Side-chain recognition between a minibinder and Giardia BUB3

The target is BUB3 from Giardia intestinalis, a member of a protein family known for its role in the spindle checkpoint. The sequence used may represent only part of the protein.

Target sequence: MAVVSGGADGNVLNTSIGKRTTSLMGRHAAPVREVRVLPSNRNIVISGSWDSHVAAWDIRTAASVPSTHEVARVGSPPPLSKIAAGGKVFCMDARGSRALLGLSSRTVQMWDCLPTNDLGSSSLFKQVLVRESPLKH

The site consists of strands near the start of this sequence and the loops around them. A 72-residue minibinder pairs its second strand with the target's first, backbone to backbone, and lays its second helix alongside.

Starting binder sequence: NKFPKFPFRLPKGEFTADKLLKQILKLVKNLSSPEEKVLFEFFEPLIESQRNADDDDDDDDVFYLSIVIIKD

Computed backbone of the complex, before any changes:
Amino acid sequence: MAVVSGGADGNVLNTSIGKRTTSLMGRHAAPVREVRVLPSNRNIVISGSWDSHVAAWDIRTAASVPSTHEVARVGSPPPLSKIAAGGKVFCMDARGSRALLGLSSRTVQMWDCLPTNDLGSSSLFKQVLVRESPLKH
Amino acid sequence: NKFPKFPFRLPKGEFTADKLLKQILKLVKNLSSPEEKVLFEFFEPLIESQRNADDDDDDDDVFYLSIVIIKD
């Protein structure tokens, strides 16, 4: 069993309960609002942040952390992919190989997030506009 | 494969490892006593790290934590 977390400190962590280990997957410059495991590939975590970026991280390349108190001293690994969403990410969900975003501008976007081992940065953008309504947090 | 999700928006003074664990136990069935202990030991410093980071934030008096549980 493992726990993937993202929060106000901007860190995206993977913690193995059985191994009792924590690893830093990466870092955002502002609070992380959502983390999701990509349904099409369980090694990939997608994070959405108030830094207006969505990033994809590989669990397998995360940097070991001696303890959660020492995370700030660990250098962030590079993401597999990172995109500017054009607004703070208020909510996010992952479906298949895609991310659905709710932004601070009350728009909804869909992004094709294929951080493949063979291609370093291929991203396809699809923006879906839905009727405006307040997003629940 | 379902992944339980926890986006938490709580007042800073109310968010504790005990509350987080209780929320997790509502969604994840069949956790053993050792697994619960390991989760609590992980959550306590995680929450402390979030409180310290929130001091640098211009937002309201709540903080956010998103969690995904991966079961084998």

All structures and changes in binding described here are computed, and none is measured in a laboratory. Each round makes one edit to the baseline, the best design so far.

Round 1. The edit is Leu46 to Lys, and predicted binding worsens. Leu46, in the binder's second helix, only grazes the target's Ser5, Leu13 and Thr68, yet with lysine the binder cannot be placed with confidence. A charge may be hard to accommodate where the helix meets the target. Leucine stays.

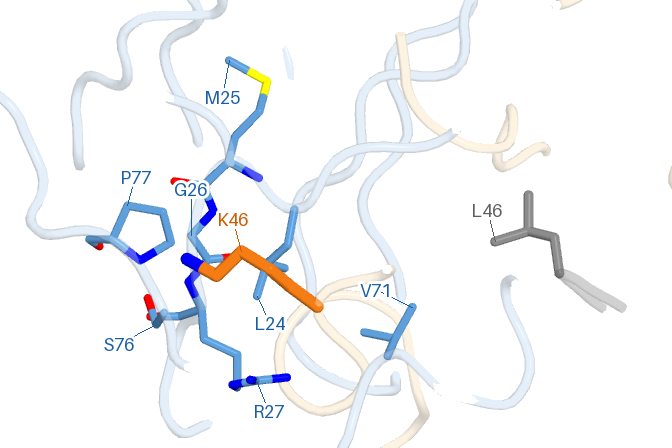
Leu46 to Lys is overlaid on the earlier pose near target Leu24, Met25 and Val71, with the old side chain gray, the new one orange and target residues blue. Dashes in these pictures mark polar contacts in a single prediction; the description keeps to bonds found in a majority of the models.

Round 2. Should Leu39 be changed to Tyr, recognition of the target is expected to deteriorate sharply. This leucine of the second helix rests against the target's Met1 and Ile17, and the variant has no reliable bound arrangement. The hydrophobic patch probably suits a compact aliphatic group better than a long, rigid ring bearing a hydroxyl. The edit is dropped.

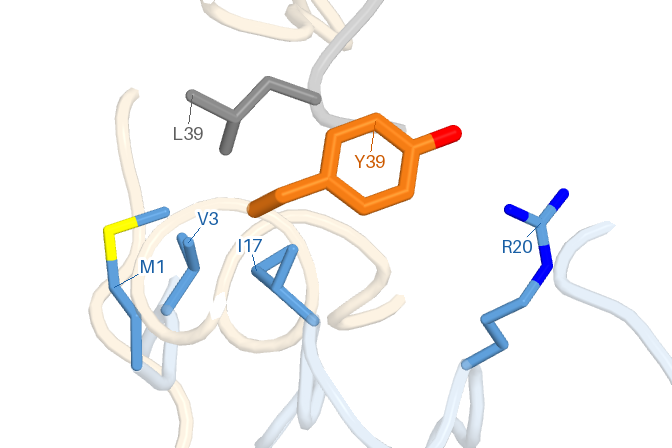
Leu39 to Tyr is overlaid on the earlier pose beside target Met1, Val3, Ile17 and Arg20.

Round 3. The change is Asp55 to Tyr, and the modelled hold on the target is tighter. The aspartate, in an acidic binder loop, has no lasting contact with the target, whereas tyrosine lies against the target's Ala8, Pro31 and Trp50. Aromatic rings associate well with proline and tryptophan, so covering this nonpolar surface is the likely benefit. Tyr55 enters the baseline.

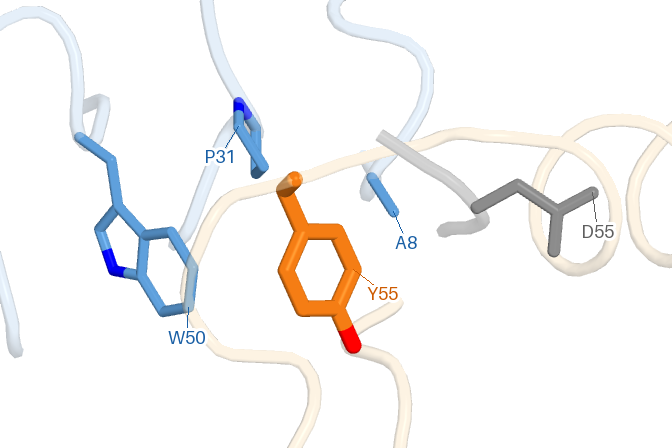
Asp55 to Tyr is shown with target Ala8, Pro31 and Trp50, the old binder overlaid on the new pose.

Round 4. In predicted binding, Leu65 to Val makes the binder inferior to the baseline. Leu65, in the second strand, brushes the target's Gly6 and Gly7. Valine touches these and Ser5 only lightly, while binder Ile69 loses its contact with target Val3. Although valine favors strands, it may be too short to cover this surface. The baseline stands.

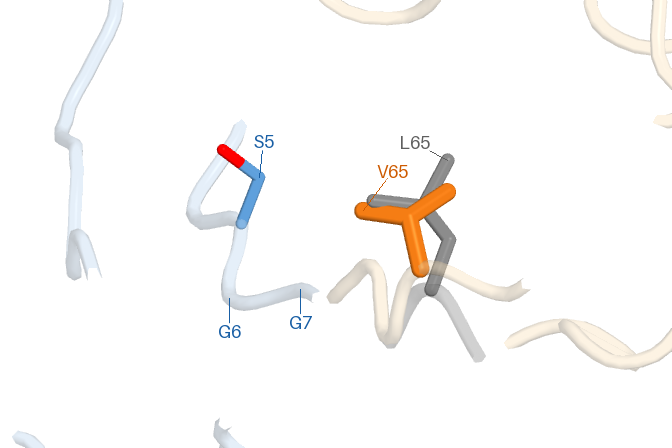
Leu65 to Val is shown beside target Ser5, Gly6 and Gly7.

Round 5. The edit is Leu65 to Tyr, and predicted binding improves. Where leucine made glancing contact, tyrosine lies across the target's Ser5, Gly6 and Gly7 and hydrogen bonds to Ser5. Glycines leave the backbone exposed, and a flat ring plausibly covers it better than leucine or valine. Other contacts shift too: binder Val28 gains target Met1, and binder Phe42 trades target Val3 for Arg20 and Thr21. Binder Ile69 also leaves Val3, and binder Tyr64 loses its backbone hydrogen bond to target Ala8. Tyr65 is carried forward.

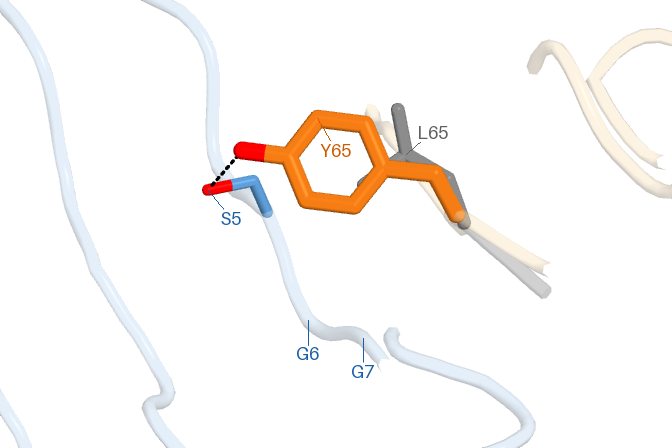
Leu65 to Tyr is shown beside target Ser5, Gly6 and Gly7.

Round 6. Should Val68 be changed to Ile, recognition is expected to deteriorate greatly. Val68, in the second strand, pairs its backbone with the target's Val4 and nestles against Val35, Arg36 and Val37. The isoleucine variant yields no trustworthy pose, which suggests little room for an extra carbon here. Valine stays.

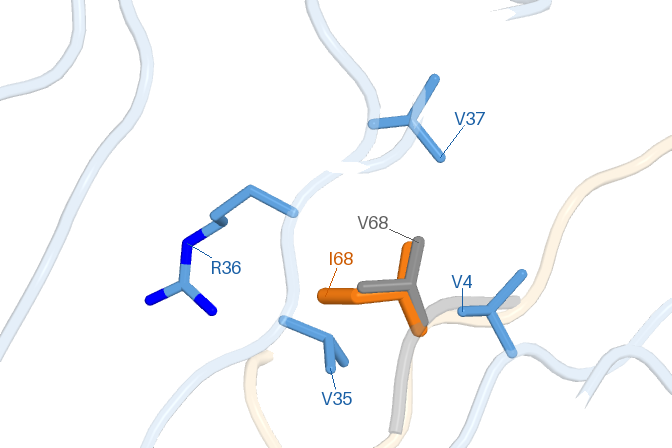
Val68 to Ile is shown among target Val4, Val35, Arg36 and Val37.

Round 7. The change is Ser49 to Lys, and the modelled hold is far looser. Ser49, in the second helix, hydrogen bonds to the target's Asp9, and with lysine the binder's placement becomes uncertain. Lysine might seem a natural partner for aspartate, but the spacing probably suits a short hydroxyl side chain better than a long charged one. Serine is retained.

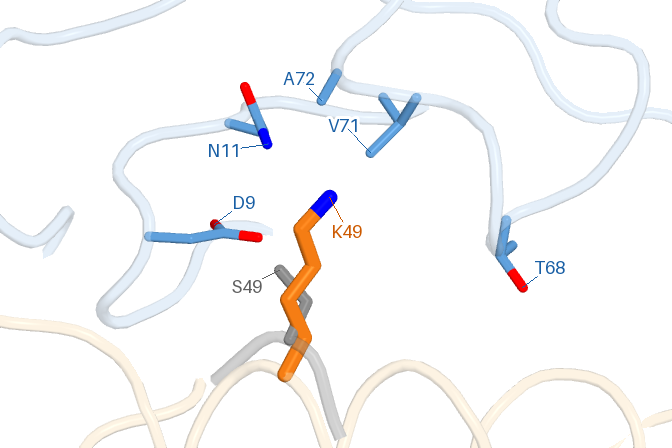
Ser49 to Lys is shown near target Asp9, Asn11, Thr68, Val71 and Ala72.

Round 8. In predicted binding, Lys5 to Tyr makes the binder superior to the baseline. Lys5, in the binder's first strand, lies against the target's Arg36, bringing two positive charges together. Its salt bridge to target Asp93 in the starting design is already absent from this baseline. Tyrosine keeps the Arg36 contact and presumably relieves the repulsion. Binder Tyr64 also regains its backbone bond to target Ala8, and binder Ile69 returns to target Val3. Tyr5 joins the baseline.

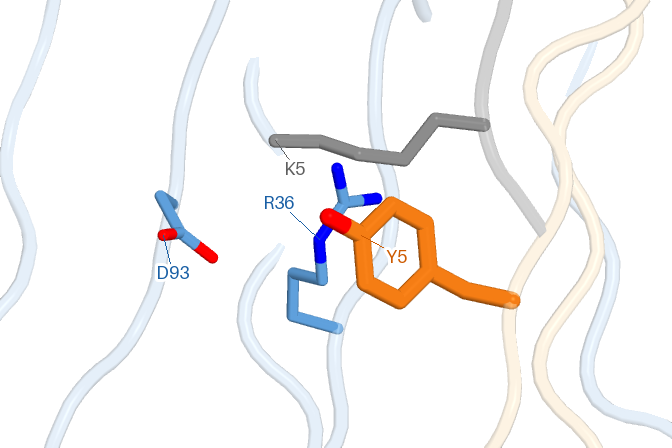
Lys5 to Tyr is shown with target Arg36 and Asp93, the old binder overlaid on the new pose.

Round 9. The edit is Thr16 to Phe, and predicted binding worsens greatly. Thr16 lies in a binder loop with no persistent target contact, yet the variant cannot be positioned reliably. The contacts do not explain this result, although an effect on the binder's own fold is possible. The edit is set aside.

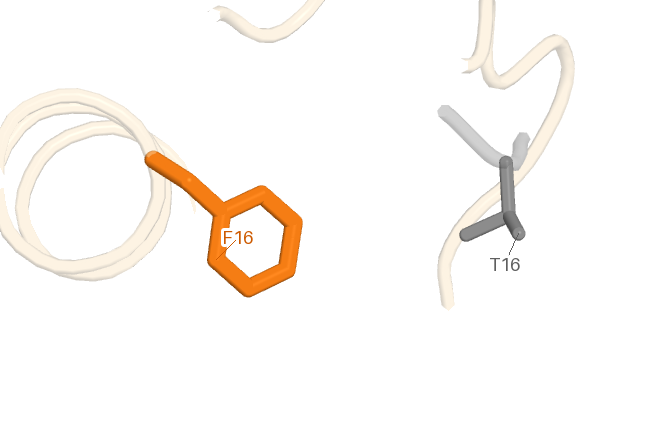
Thr16 to Phe is overlaid on the earlier pose, with no target residue near enough to draw.

Round 10. Should Leu39 be changed to Glu, recognition is expected to deteriorate severely. In this baseline the helix leucine contacts the target's Ile17, and glutamate leaves no well-defined complex. Removing water from a carboxylate beside a nonpolar residue is costly. Together with round 2, this suggests that the position depends on both size and hydrophobicity. Leucine stays.

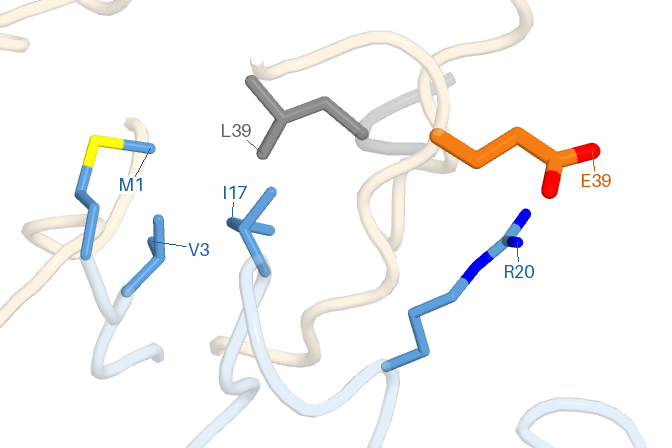
Leu39 to Glu is overlaid on the earlier pose beside target Met1, Val3, Ile17 and Arg20.

Round 11. The change is Tyr64 to Leu, and the modelled hold is looser. At this second-strand position, both residues make a backbone hydrogen bond with the target's Ala8 and touch Arg33 and Trp50. Elsewhere, binder Val68 gains packing against target Val4, while binder Ile69 loses target Val3. Since the local partners are unchanged, the difference may lie in how well an aromatic face complements arginine and tryptophan. Tyrosine is kept.

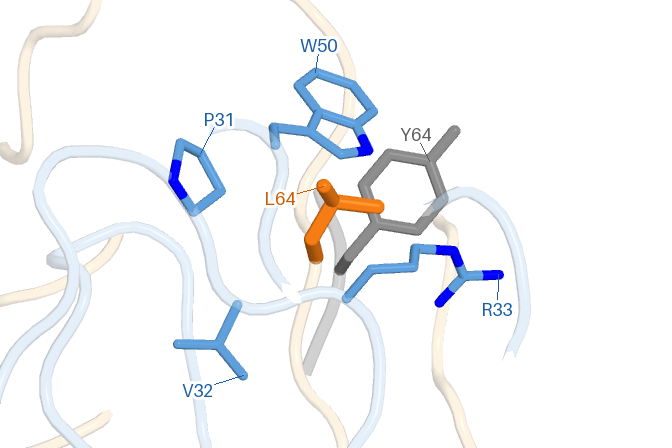
Tyr64 to Leu is shown with target Pro31, Val32, Arg33 and Trp50.

Round 12. In predicted binding, Val68 to Ile, now made with Tyr5 present, leaves the binder inferior to the baseline. The penalty is smaller than in round 6, and isoleucine keeps valine's contacts with the target's Val4, Val35, Arg36 and Val37. Nearby hydrogen bonds rearrange: binder Ser66 switches from the backbone of target Val35 to that of Arg33, binder Tyr5 and Arg9 gain bonds to target Glu34 and Arg33 respectively, and binder Lys71 loses its bond to target Arg42. The added bulk may nudge the strand out of position. Valine again stays.

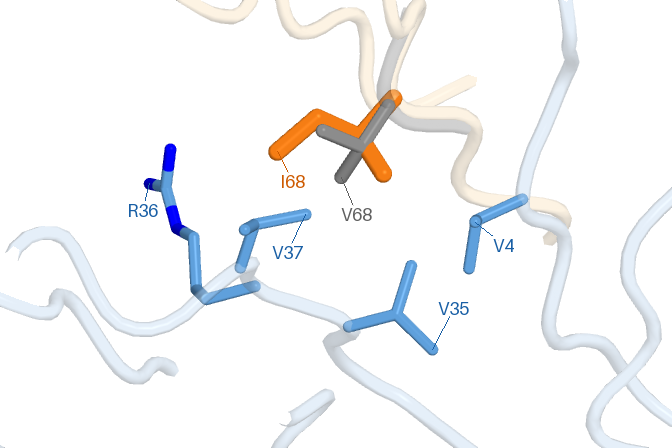
Val68 to Ile is shown among target Val4, Val35, Arg36 and Val37.

Round 13. The edit is Ile69 to Met, and predicted binding worsens. Ile69, in the second strand, sits against the target's Met1 and Val3, whereas methionine only skims Met1 and Ala2. Among other shifts, binder Leu31 loses target Met1 and binder Tyr65 loses target Gly6. Branched isoleucine probably organizes this region better than flexible methionine. The baseline stands.

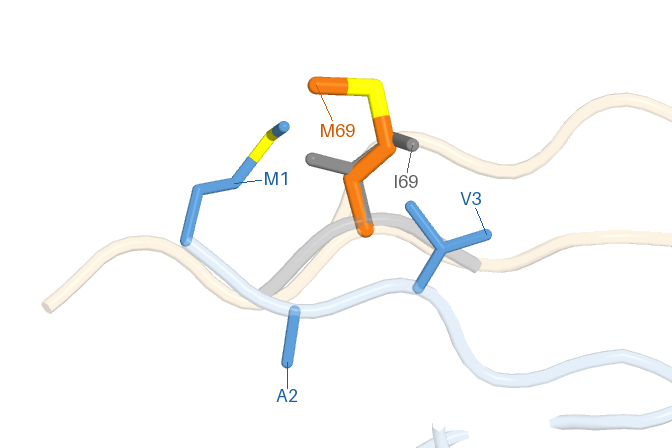
Ile69 to Met is shown beside target Met1, Ala2 and Val3.

Round 14. Should Lys71 be changed to Asp, recognition is expected to deteriorate. This loop residue just beyond the second strand bonds through its backbone to the target's Arg42. Aspartate preserves that bond but gains no salt bridge. Farther away, binder Tyr64 loses its backbone bond to target Ala8 and binder Tyr65 loses target Gly6, which may account for the decline. Lysine is retained.

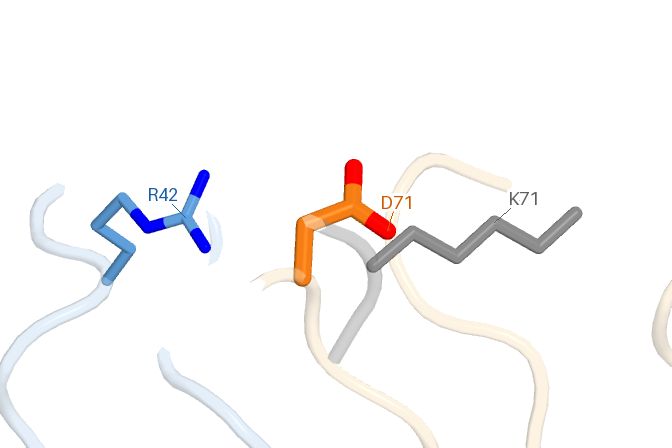
Lys71 to Asp is shown beside target Arg42.

Round 15. The change is Tyr5 to Arg, and the modelled hold is looser. Arginine still touches the target's Arg36 but restores a positive charge beside it. Binder Ile67 and Ile70 gain contacts along the paired strand, while Ile69 loses one. Both lysine and arginine trail tyrosine here, supporting the inference that repulsion matters, although the ring itself may also help. Tyr5 stays.

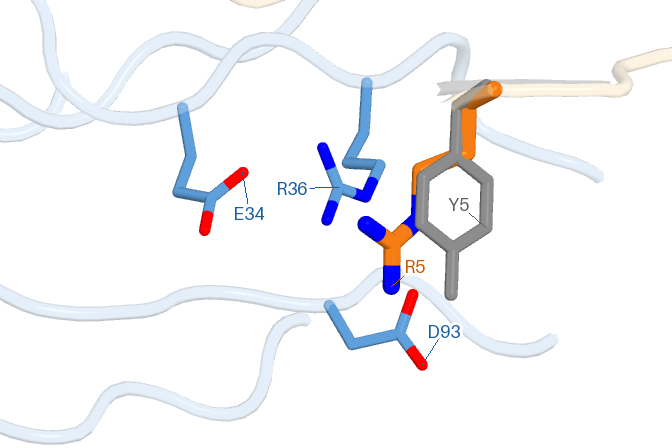
Tyr5 to Arg is shown with target Glu34, Arg36 and Asp93.

Round 16. In predicted binding, Asp58 to Tyr leaves the binder about on par with the baseline. Neither side chain engages the target steadily from this loop position. The contrast with round 3 suggests that replacing an aspartate in this loop helps when the new ring has a surface to reach. The edit is not carried forward.

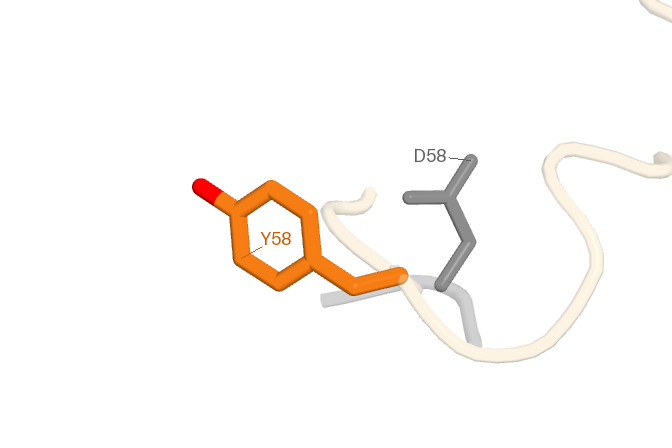
Asp58 to Tyr is shown with the old binder overlaid on the new pose and no target residue near enough to draw.

Round 17. The edit is Ile70 to Trp, and predicted binding worsens greatly. Ile70, at the end of the second strand, pairs its backbone with the target's Ala2 and fits against Val4 and Val37. Tryptophan keeps the pairing but exchanges both valines for contacts with Ala2 and Ile59. Among other changes, binder Val68 loses target Arg36 and binder Lys71 loses its bond to target Arg42. The indole appears too large for the space isoleucine fills, and the edit is dropped.

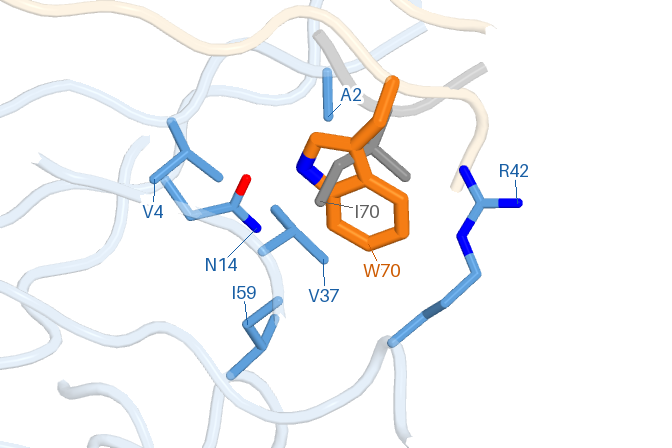
Ile70 to Trp is shown among target Ala2, Val4, Val37, Arg42 and Ile59.

Round 18. Should Val68 be changed to Glu, recognition is expected to deteriorate sharply. Glutamate keeps the backbone pairing with the target's Val4 and adds a hydrogen bond to the backbone of Val37, but gives up valine's contact with Val35. Binder Phe3 also comes away from target Val37 and Arg42. The new bond probably cannot repay the cost of placing a charge among valines. Val68 remains.

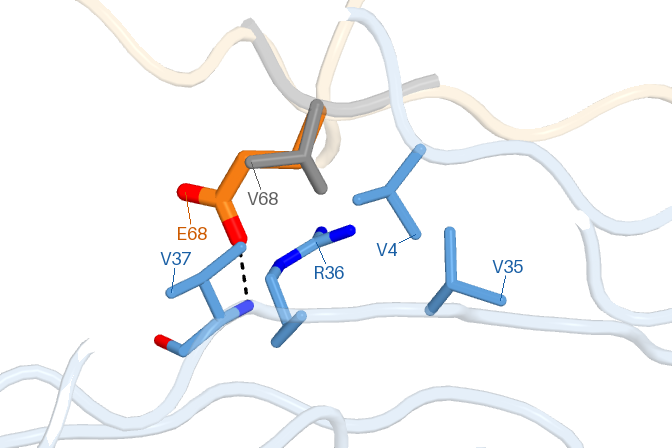
Val68 to Glu is shown among target Val4, Val35, Arg36 and Val37.

The best design overall is the baseline established in round 8, which combines Asp55 to Tyr, Leu65 to Tyr and Lys5 to Tyr. Its predicted binding is far better than that of the starting design, and its interface is modelled with confidence.

Final binder sequence: NKFPYFPFRLPKGEFTADKLLKQILKLVKNLSSPEEKVLFEFFEPLIESQRNADYDDDDDDVFYYSIVIIKD

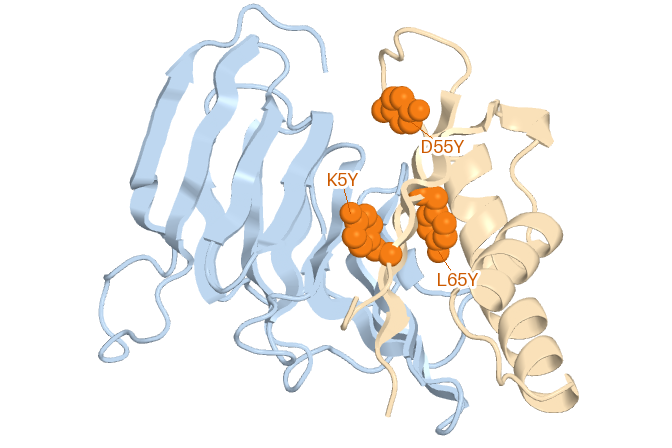
The whole final complex is shown with the target pale blue, the binder pale orange and the side chains that differ from the start as orange spheres.

The predictions favor a binder whose strand pairs through positions 64, 66, 68 and 70 with the target's Ala8, Gly6, Val4 and Ala2. One end of that strand calls for closely sized, branched hydrophobic side chains: valine at 68 and isoleucine at 69 and 70. Tyrosine is favored at binder positions 55 and 64 around target Trp50, at 65 over target Ser5 through Gly7, and at 5 beside target Arg36. On the binder's helix, the preferred residues are leucine at 39 and 46, facing target Ile17 and Leu13, and a small hydrogen bond donor at 49, facing target Asp9.

The predictions disfavor extra bulk at binder positions 39, 68 and 70, negative charge at 39, 68 and 71, and positive charge at 5, 46 and 49. Aromatic rings added away from the interface bring no predicted gain at 58 and a large loss at 16. They are favored where they can cover available target surface without crowding the paired strands.